Mutations in a nanobody designed against an Oenococcus oeni decarboxylase

The target was an orotidine 5'-phosphate decarboxylase (HUMPS family) protein from Oenococcus oeni.

Target sequence: MKLQAAIDRRSLQETIELAKKLDPIIDIVEIGTSAIKDFGFAALKNLKSEFHHAEILFDIKTNDEGDYEFKSGYKAGADILTVMGAMDLSTLKKTYQVSQDFHRDMFIDLMAMK

Starting nanobody, numbered sequentially along the chain: QVQLVESGGGLVQAGGSLRLSCAASGRTYLPVYMGWFRQAPGKERESVAAINIIDDSTHYADSVKGRFTISRDNSKNTVYLQMNSLKPEDTAVYYCAAKLSFRGVGEEYYEYWGQGTQVTVSS

Folding the sequences together gives this model.
């Protein structure tokens, strides 16, 4: 079982510092959706180079534009990106194809739809 | 954290049928692969069947091909194993397992496991 911890709703400096502290301890460091929106990929792009153990997950919760969003997130250093669980498979297939092209990973986020 | 709950096990006569269900729940992620494994007394756990949730491709152990069918419910996060033409050698604890990642093959890549459900096939 992989251990995952989420960092969200903190300053950029606090997010980077906490992520680096968690790196040797857990398997997945998640940068939360609010943090991604607050900072953008540009501010986070160097974080991966500071990691020695954990994978980085950016919880971007893609619901469309999966091709663009996944390419951008992987280029910014994510090992794992999230896509919203959808009844329509087209977005899942697009994000899956991008993840395979980059040799990176994706998780499908469950969202209460009803 | 994904939680898996199996149901549908029981006692059945040889030649009979059972349908196992596995519901994945929790507030986190939809598994991208779900599968069934089984362990008979004194044996190593073995893969039985798996399904890719995105493209619905399936994989089966040779010992169950043509008799077992894995499927899923699109509207519910649930996977089924239809077991037909059951034999005494199918007697085992059946485990549902889930992978969040498309990477890796084999049992060691399944992160989440159910508690198991007993299937007993009498002669």
């Amino acid at each position: 079982m992989k251990l995952q911890a989420a960092i969200d709703r903190r300053s950029l400096q606090e997010t980077i510092e906490l992520a680096k502290k968690l790196d040797p301890i857990i398997d997945i460091v998640e940068i939360g959706t609010s943090a991604i929106k607050d900072f953008g990929f540009a501010a986070l792009k160097n974080l991966k180079s500071e990691f020695h153990h954990a994978e980085i997950l950016f919880d971007i919760k893609t619901n469309d534009e999966g091709d663009y969003e996944f390419k951008s997130g992987y280029k910014a250093g994510a090992d794992i990106l999230t896509v919203m669980g959808a009844m329509d498979l087209s977005t899942l297939k697009k994000t899956y194809q991008v993840s395979q092209d980059f040799h990176r990973d994706m998780f499908i986020d469950l969202m209460a739809m009803k | 954290q994904v939680q898996l709950v199996e149901s549908g096990g029981g006692l059945v006569q040889a030649g009979g049928s059972l349908r196992l269900s596995c519901a994945a729940s929790g507030r986190t992620y939809l598994p991208v692969y779900m599968g069934w494994f089984r362990q008979a007394p004194g044996k190593e756990r073995e893969s039985v069947a798996a399904i890719n949730i995105i493209d619905d491709s399936t994989h089966y152990a040779d010992s169950v091909k043509g008799r077992f069918t894995i499927s899923r419910d699109n509207s519910k996060n649930t996977v089924y194993l239809q077991m037909n033409s059951l034999k005494p050698e199918d007697t085992a604890v059946y485990y549902c397992a889930a992978k969040l990642s498309f990477r890796g093959v084999g049992e060691e890549y399944y992160e989440y496991w159910g508690q198991g459900t007993q299937v007993t096939v009498s002669s």

All structures and effects described here were computed, and none was confirmed by experiment.

The first step was R103A in CDR3, where the arginine lay against target D105. The predicted effect on binding, judged against the parent, was neutral. Alanine only grazed D105, suggesting that the long, charged side chain had contributed little.

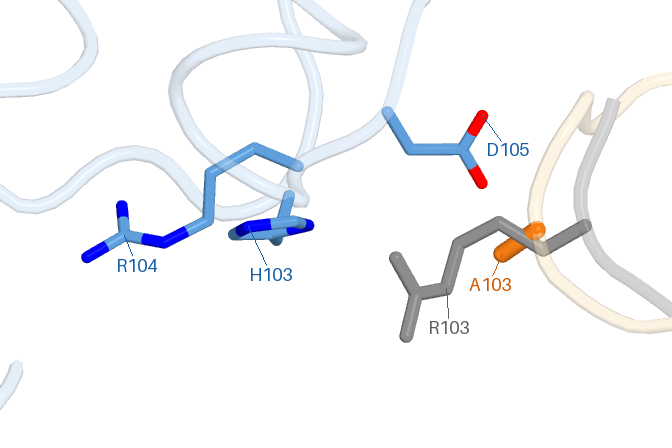
Binder R103A near target H103, R104 and D105, with the old side chain gray, the new one orange and target residues blue. The close-ups each come from a single predicted structure, whose polar contacts are dashed; the text follows the consensus of the predictions, so the two can differ.

R103W replaced the same arginine beside target D105. Once it was made, the modelled interaction remained at the parent's level. Tryptophan reached target Q100, H103, R104 and D105 and hydrogen-bonded to the R104 backbone, but the broader contact brought no evident benefit.

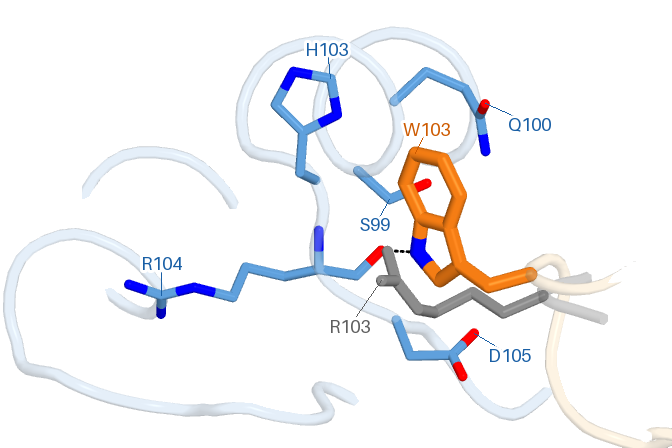
Binder R103W with target S99, Q100, H103, R104 and D105.

R103S put a small polar residue at this contact with target D105. The variant looked neither better nor worse than the parent in the prediction. Serine hydrogen-bonded to D105. The position seemed tolerant of both size and polarity, and arginine was retained.

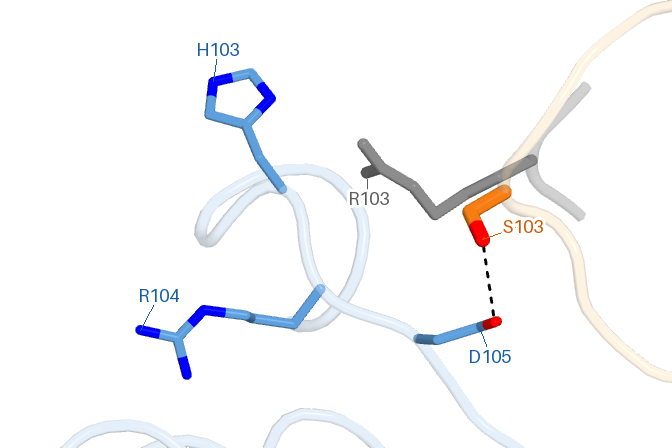
Binder R103S with target H103, R104 and D105.

Y29F in CDR1 was combined with S101I in CDR3. Y29 had hydrogen-bonded to target Q4 and contacted Q4, F107 and I108, while S101 had hydrogen-bonded to target D105. Under these mutations, predicted affinity fell sharply. The variant could not be placed reliably on the target. Removing either hydroxyl, or adding a branched side chain at binder position 101, might have been responsible.

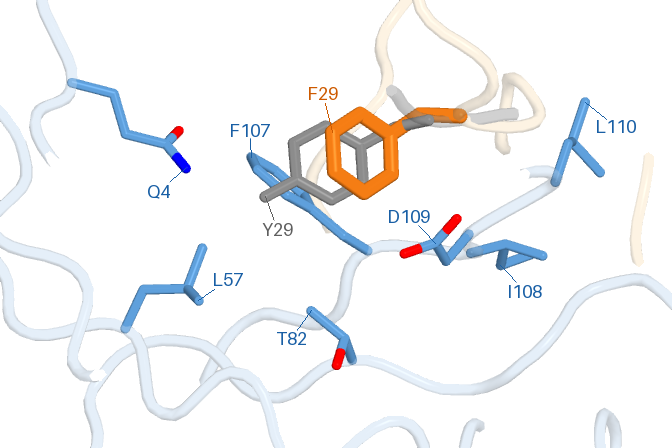
Binder Y29F with target Q4, L57, T82 and F107 to L110.

T28G in CDR1 was paired with L100P in CDR3. T28 had made a backbone hydrogen bond with target L110, and L100 had rested on target F107. The pair appeared to improve predicted binding, and the variant became the parent. Both contacts persisted, while binder R27 gained target A112 and binder Y29 lost target I108. Glycine's flexibility or proline's rigidity may have helped the loops fit, but their effects were not separated.

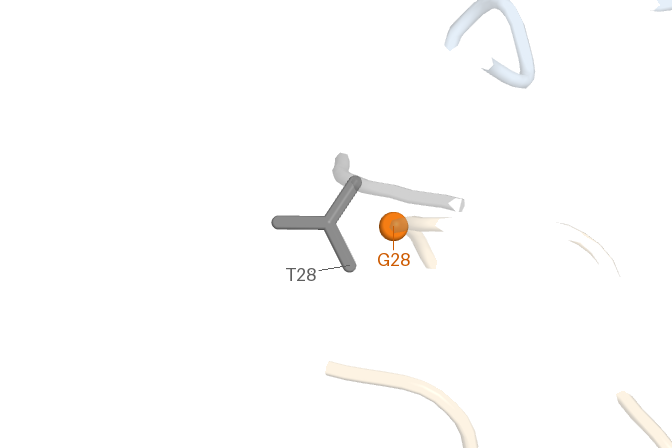
Binder T28G, with no target residue close enough to be drawn.

S101G removed the serine that hydrogen-bonded to target D105. The variant was expected to gain affinity and was carried forward. Glycine only brushed target D105, M106 and F107, but binder Y29 gained target D109, binder R103 gained target H103, and binder D55 hydrogen-bonded to target Y96. Losing the side chain may have let the surrounding loops settle closer, outweighing the lost bond.

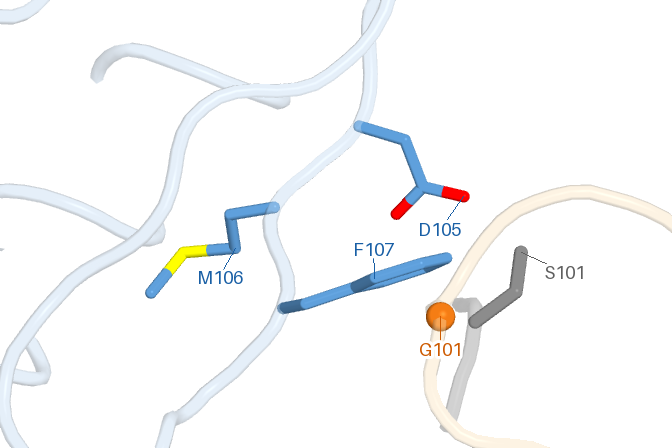
Binder S101G with target D105, M106 and F107.

Y29Q and L30V were made together in CDR1. Y29 had bonded to target Q4 and contacted F107 and D109, while L30 had contacted target I108 and L110 and made a backbone bond with I108. The predicted effect was a reduction in binding. Valine kept the leucine's contacts, but glutamine retained only F107, and binder G26 and R27 lost their links to target M113 and A112. Loss of the tyrosine was a plausible cause, though it was not isolated.

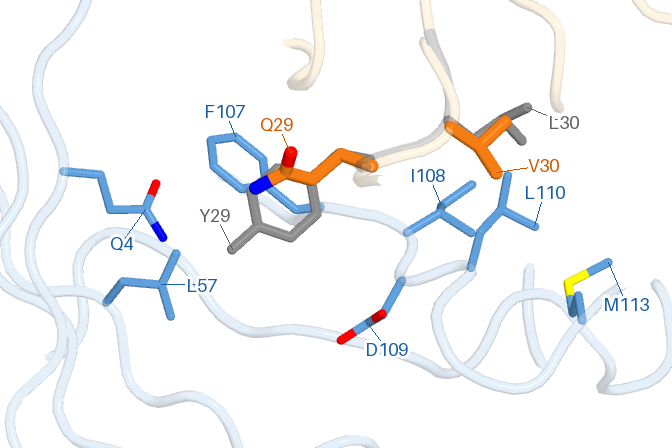
Binder Y29Q and L30V with target Q4, L57, F107 to L110 and M113.

G101M was combined with F102S. G101 had lightly touched target D105 to F107, while F102 had nestled against target Y96 and M106 and bonded to D105 through its backbone. Once both were made, the modelled interaction was severely undermined. The pose shifted, methionine met target Y96, S99 and Q100, and binder Y29 lost its bond to target Q4. Serine bonded to D105 but lacked the ring's hydrophobic contacts. Added bulk and lost aromatic packing may both have contributed.

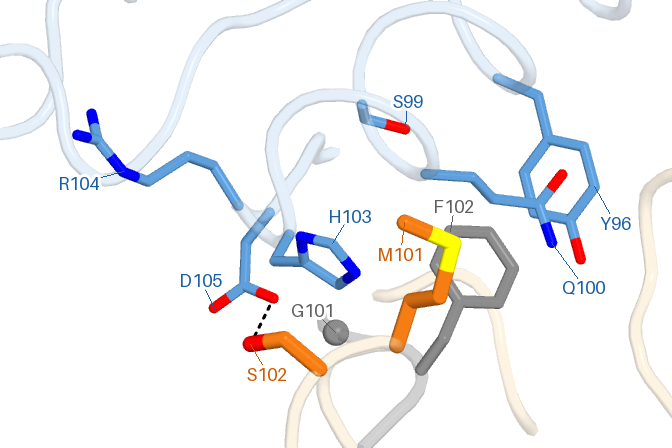
Binder G101M and F102S with target Y96, S99, Q100 and H103 to D105, the old binder laid onto the new pose.

E107V and E111R replaced two CDR3 glutamates. E107 had no lasting target contact, whereas E111 lay against target M1 and bonded to the K2 backbone. The variant looked like a far worse binder than the parent in the prediction. No dependable pose emerged. The shift toward positive charge near target K2 may have been unfavorable, although a change in loop shape was also possible.

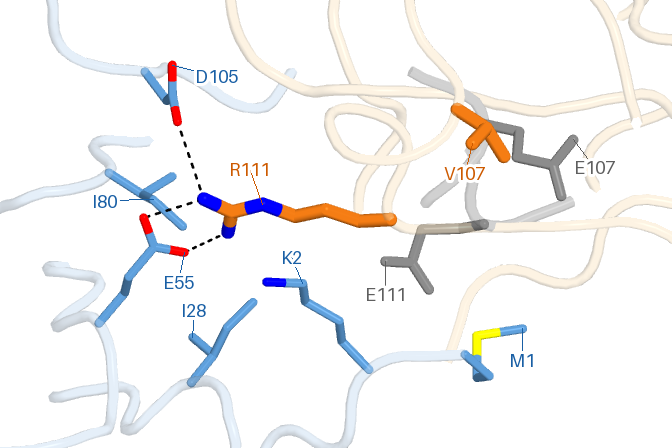
Binder E107V and E111R with target M1, K2, I28, E55, I80 and D105.

G101S and Y109D changed the CDR3 glycine skimming target D105 to F107 and a tyrosine without persistent target contact. Under this pair, computed affinity was essentially unchanged, and the parent was kept. Serine regained its bond to target D105, binder R103 lost packing against target H103 and its backbone bond to D105, and the new aspartate made no stable contact. Since glycine had earlier outperformed serine, Y109D may have masked a small cost.

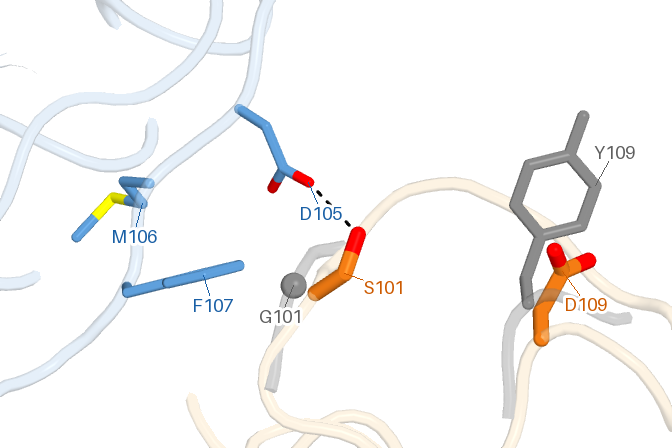
Binder G101S and Y109D with target D105, M106 and F107.

G28S was paired with Y109S. G28 had a backbone bond with target L110, and Y109 was not consistently in contact. The pair appeared to impair predicted binding greatly. The L110 bond survived, but binder V2 and G26 lost target M113, and binder R27 lost target A112. Because aspartate had been tolerated at binder position 109 in the preceding step, a disturbance of CDR1 by G28S seemed the likelier cause.

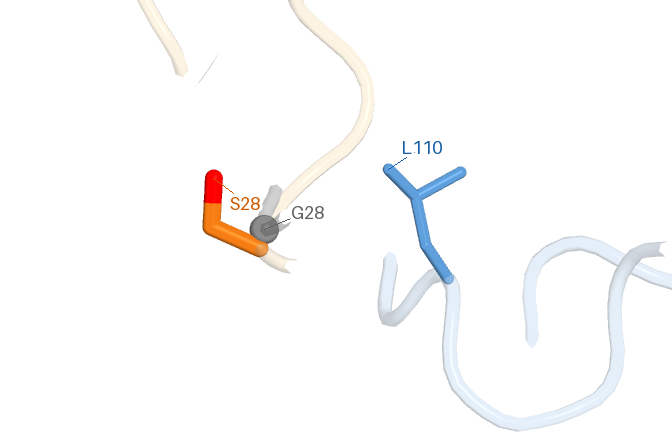
Binder G28S with target L110.

L30M and Y33I both lay in CDR1. L30 had contacted target I108 and L110, with a backbone bond to I108, and Y33 had no regular target partner. The variant was expected to gain affinity and became the parent. Methionine kept the same partners, and isoleucine acquired none, so the contacts did not explain the gain. The flexible methionine may have fitted the hydrophobic patch better, or Y33I may have acted indirectly.

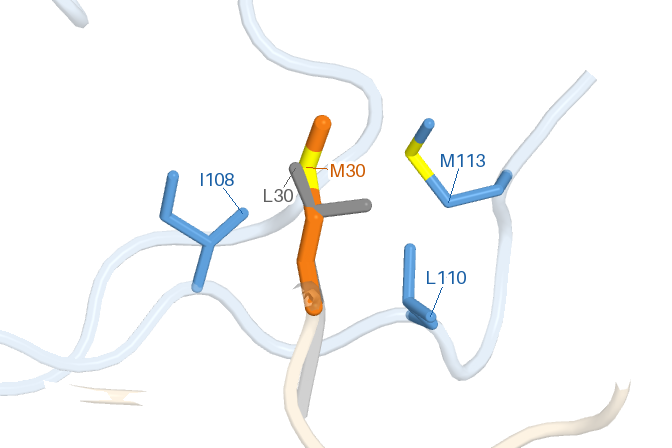
Binder L30M with target I108, L110 and M113.

R103N was combined with E111V. R103 had contacted target H103, R104 and D105, bonding to H103 and D105, and E111 had engaged target M1 and K2. The predicted effect was neutral, and neither mutation was kept. Asparagine stayed against D105 and bonded to the target R104 backbone. Valine scarcely reached M1, but binder E108 formed a backbone bond with target K2, which may have compensated.

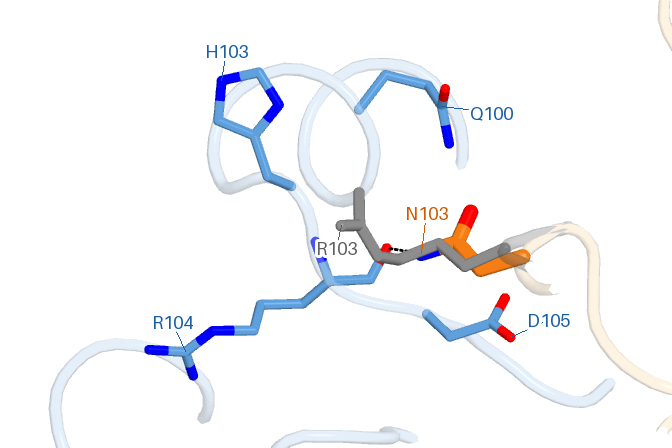
Binder R103N with target Q100, H103, R104 and D105.

G101M was then made alone, at the glycine lying close to target D105 to F107. Once it was introduced, the modelled interaction weakened. Methionine pressed against D105 and the pose shifted, suggesting too little room for a large side chain.

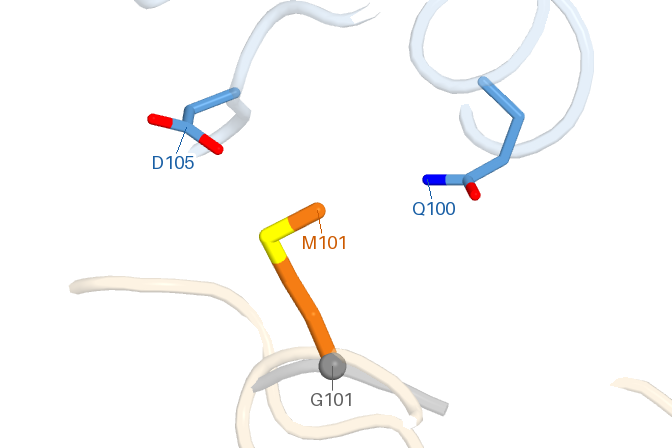
Binder G101M with target Q100 and D105, the old binder laid onto the new pose.

G28I and G101N replaced the glycine bonded to target L110 and the glycine beside target D105 to F107. The variant looked like a much poorer binder than the parent in the prediction. Its placement on the target was uncertain. Either side chain might have crowded the interface or strained its loop.

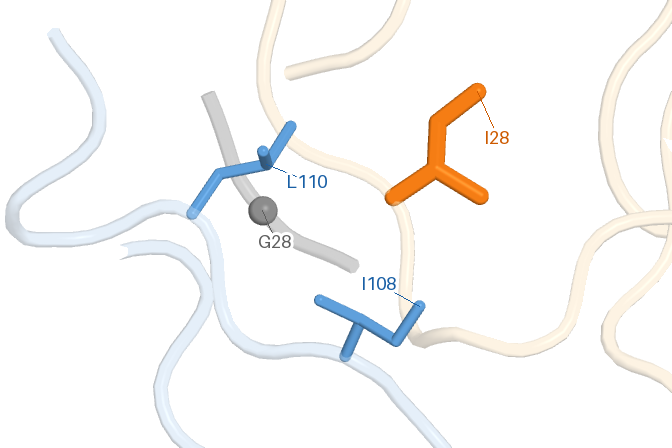
Binder G28I with target I108 and L110, the variant laid onto the earlier design's pose.

Y110F removed the hydroxyl from a CDR3 tyrosine with no sustained target contact. Under this mutation, predicted affinity stayed about level, and the parent was retained. Phenylalanine also stayed off the target, so the hydroxyl was probably dispensable.

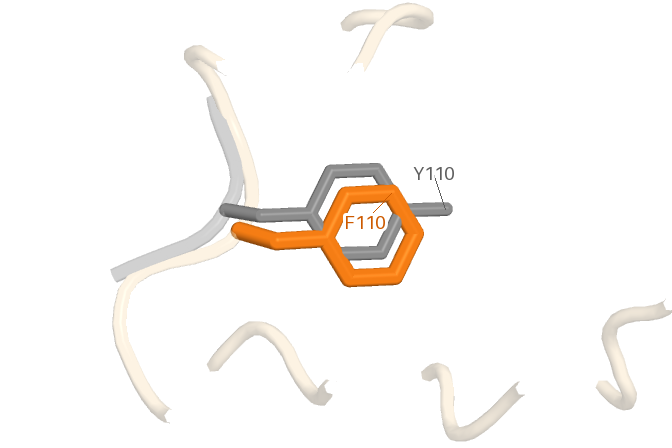
Binder Y110F, with no target residue close enough to be drawn.

G28I was paired with F102L. G28 had bonded to target L110, and F102 had contacted target Y96 and M106, with a backbone bond to D105. The pair appeared to impair predicted binding severely. All these contacts persisted, though binder R103 lost target H103. Isoleucine may have strained CDR1, or leucine may have filled the aromatic site less well, but the contacts did not settle this.

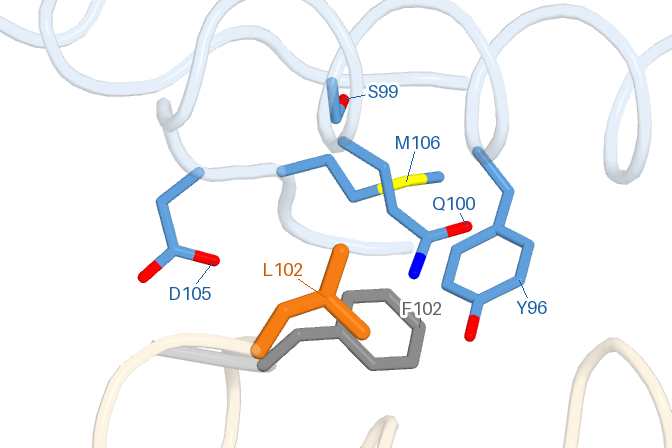
Binder F102L with target Y96, S99, Q100, D105 and M106.

Y109D was combined with E111Q. In this parent, Y109 lay against target K2, while E111 contacted target M1 and bonded to the K2 backbone. The variant was expected to lose much affinity. Aspartate only grazed K2, and glutamine made just faint contact with M1 and K2. Each position had tolerated a change in another combination, so loosening both contacts together may have caused the loss.

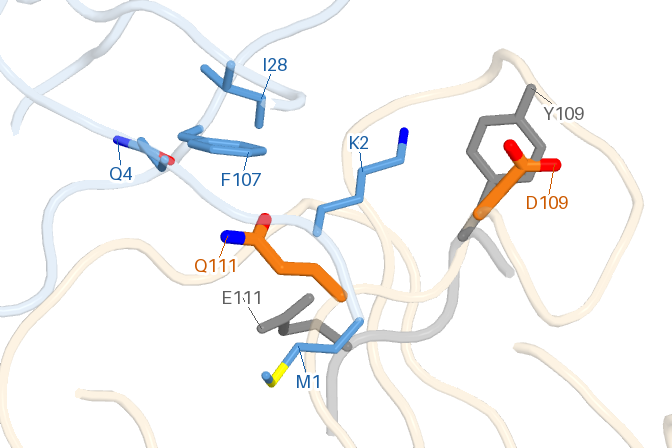
Binder Y109D and E111Q with target M1, K2, Q4, I28 and F107.

The best design carried T28G, L30M, Y33I, L100P and S101G. It had a confidently modelled interface and was predicted to bind far better than the starting nanobody.

Final sequence: QVQLVESGGGLVQAGGSLRLSCAASGRGYMPVIMGWFRQAPGKERESVAAINIIDDSTHYADSVKGRFTISRDNSKNTVYLQMNSLKPEDTAVYYCAAKPGFRGVGEEYYEYWGQGTQVTVSS

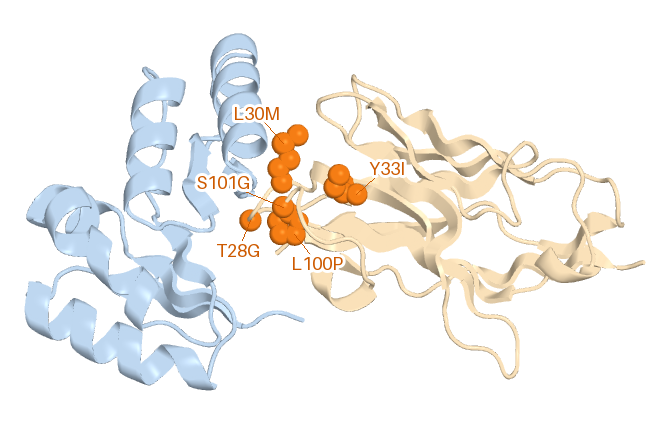
The final complex, with the target pale blue, the binder pale orange and side chains that differ from the start as orange spheres.

Overall, the predictions favored a binder whose backbone hydrogen-bonded to target I108 and L110 through CDR1 and to target D105 through CDR3. Around these bonds, they favored binder Y29 against target Q4, F107 and D109, hydrophobic M30 and V32 over target I108, P100 on target F107, and aromatic F102 against target Y96 and M106. Binder N52, I54 and D55 in CDR2 also engaged target Y96. Glycine was preferred at binder positions 28 and 101, although serine was workable at 101, while position 103 accepted varied side chains.

The predictions argued against bulk at binder positions 28 and 101, replacement of binder Y29 or F102, a positive shift in charge near target K2, and loss of both the binder Y109 and E111 contacts. Apart from the preference at position 101, these cautions rested on paired mutations and remained tentative for any single residue.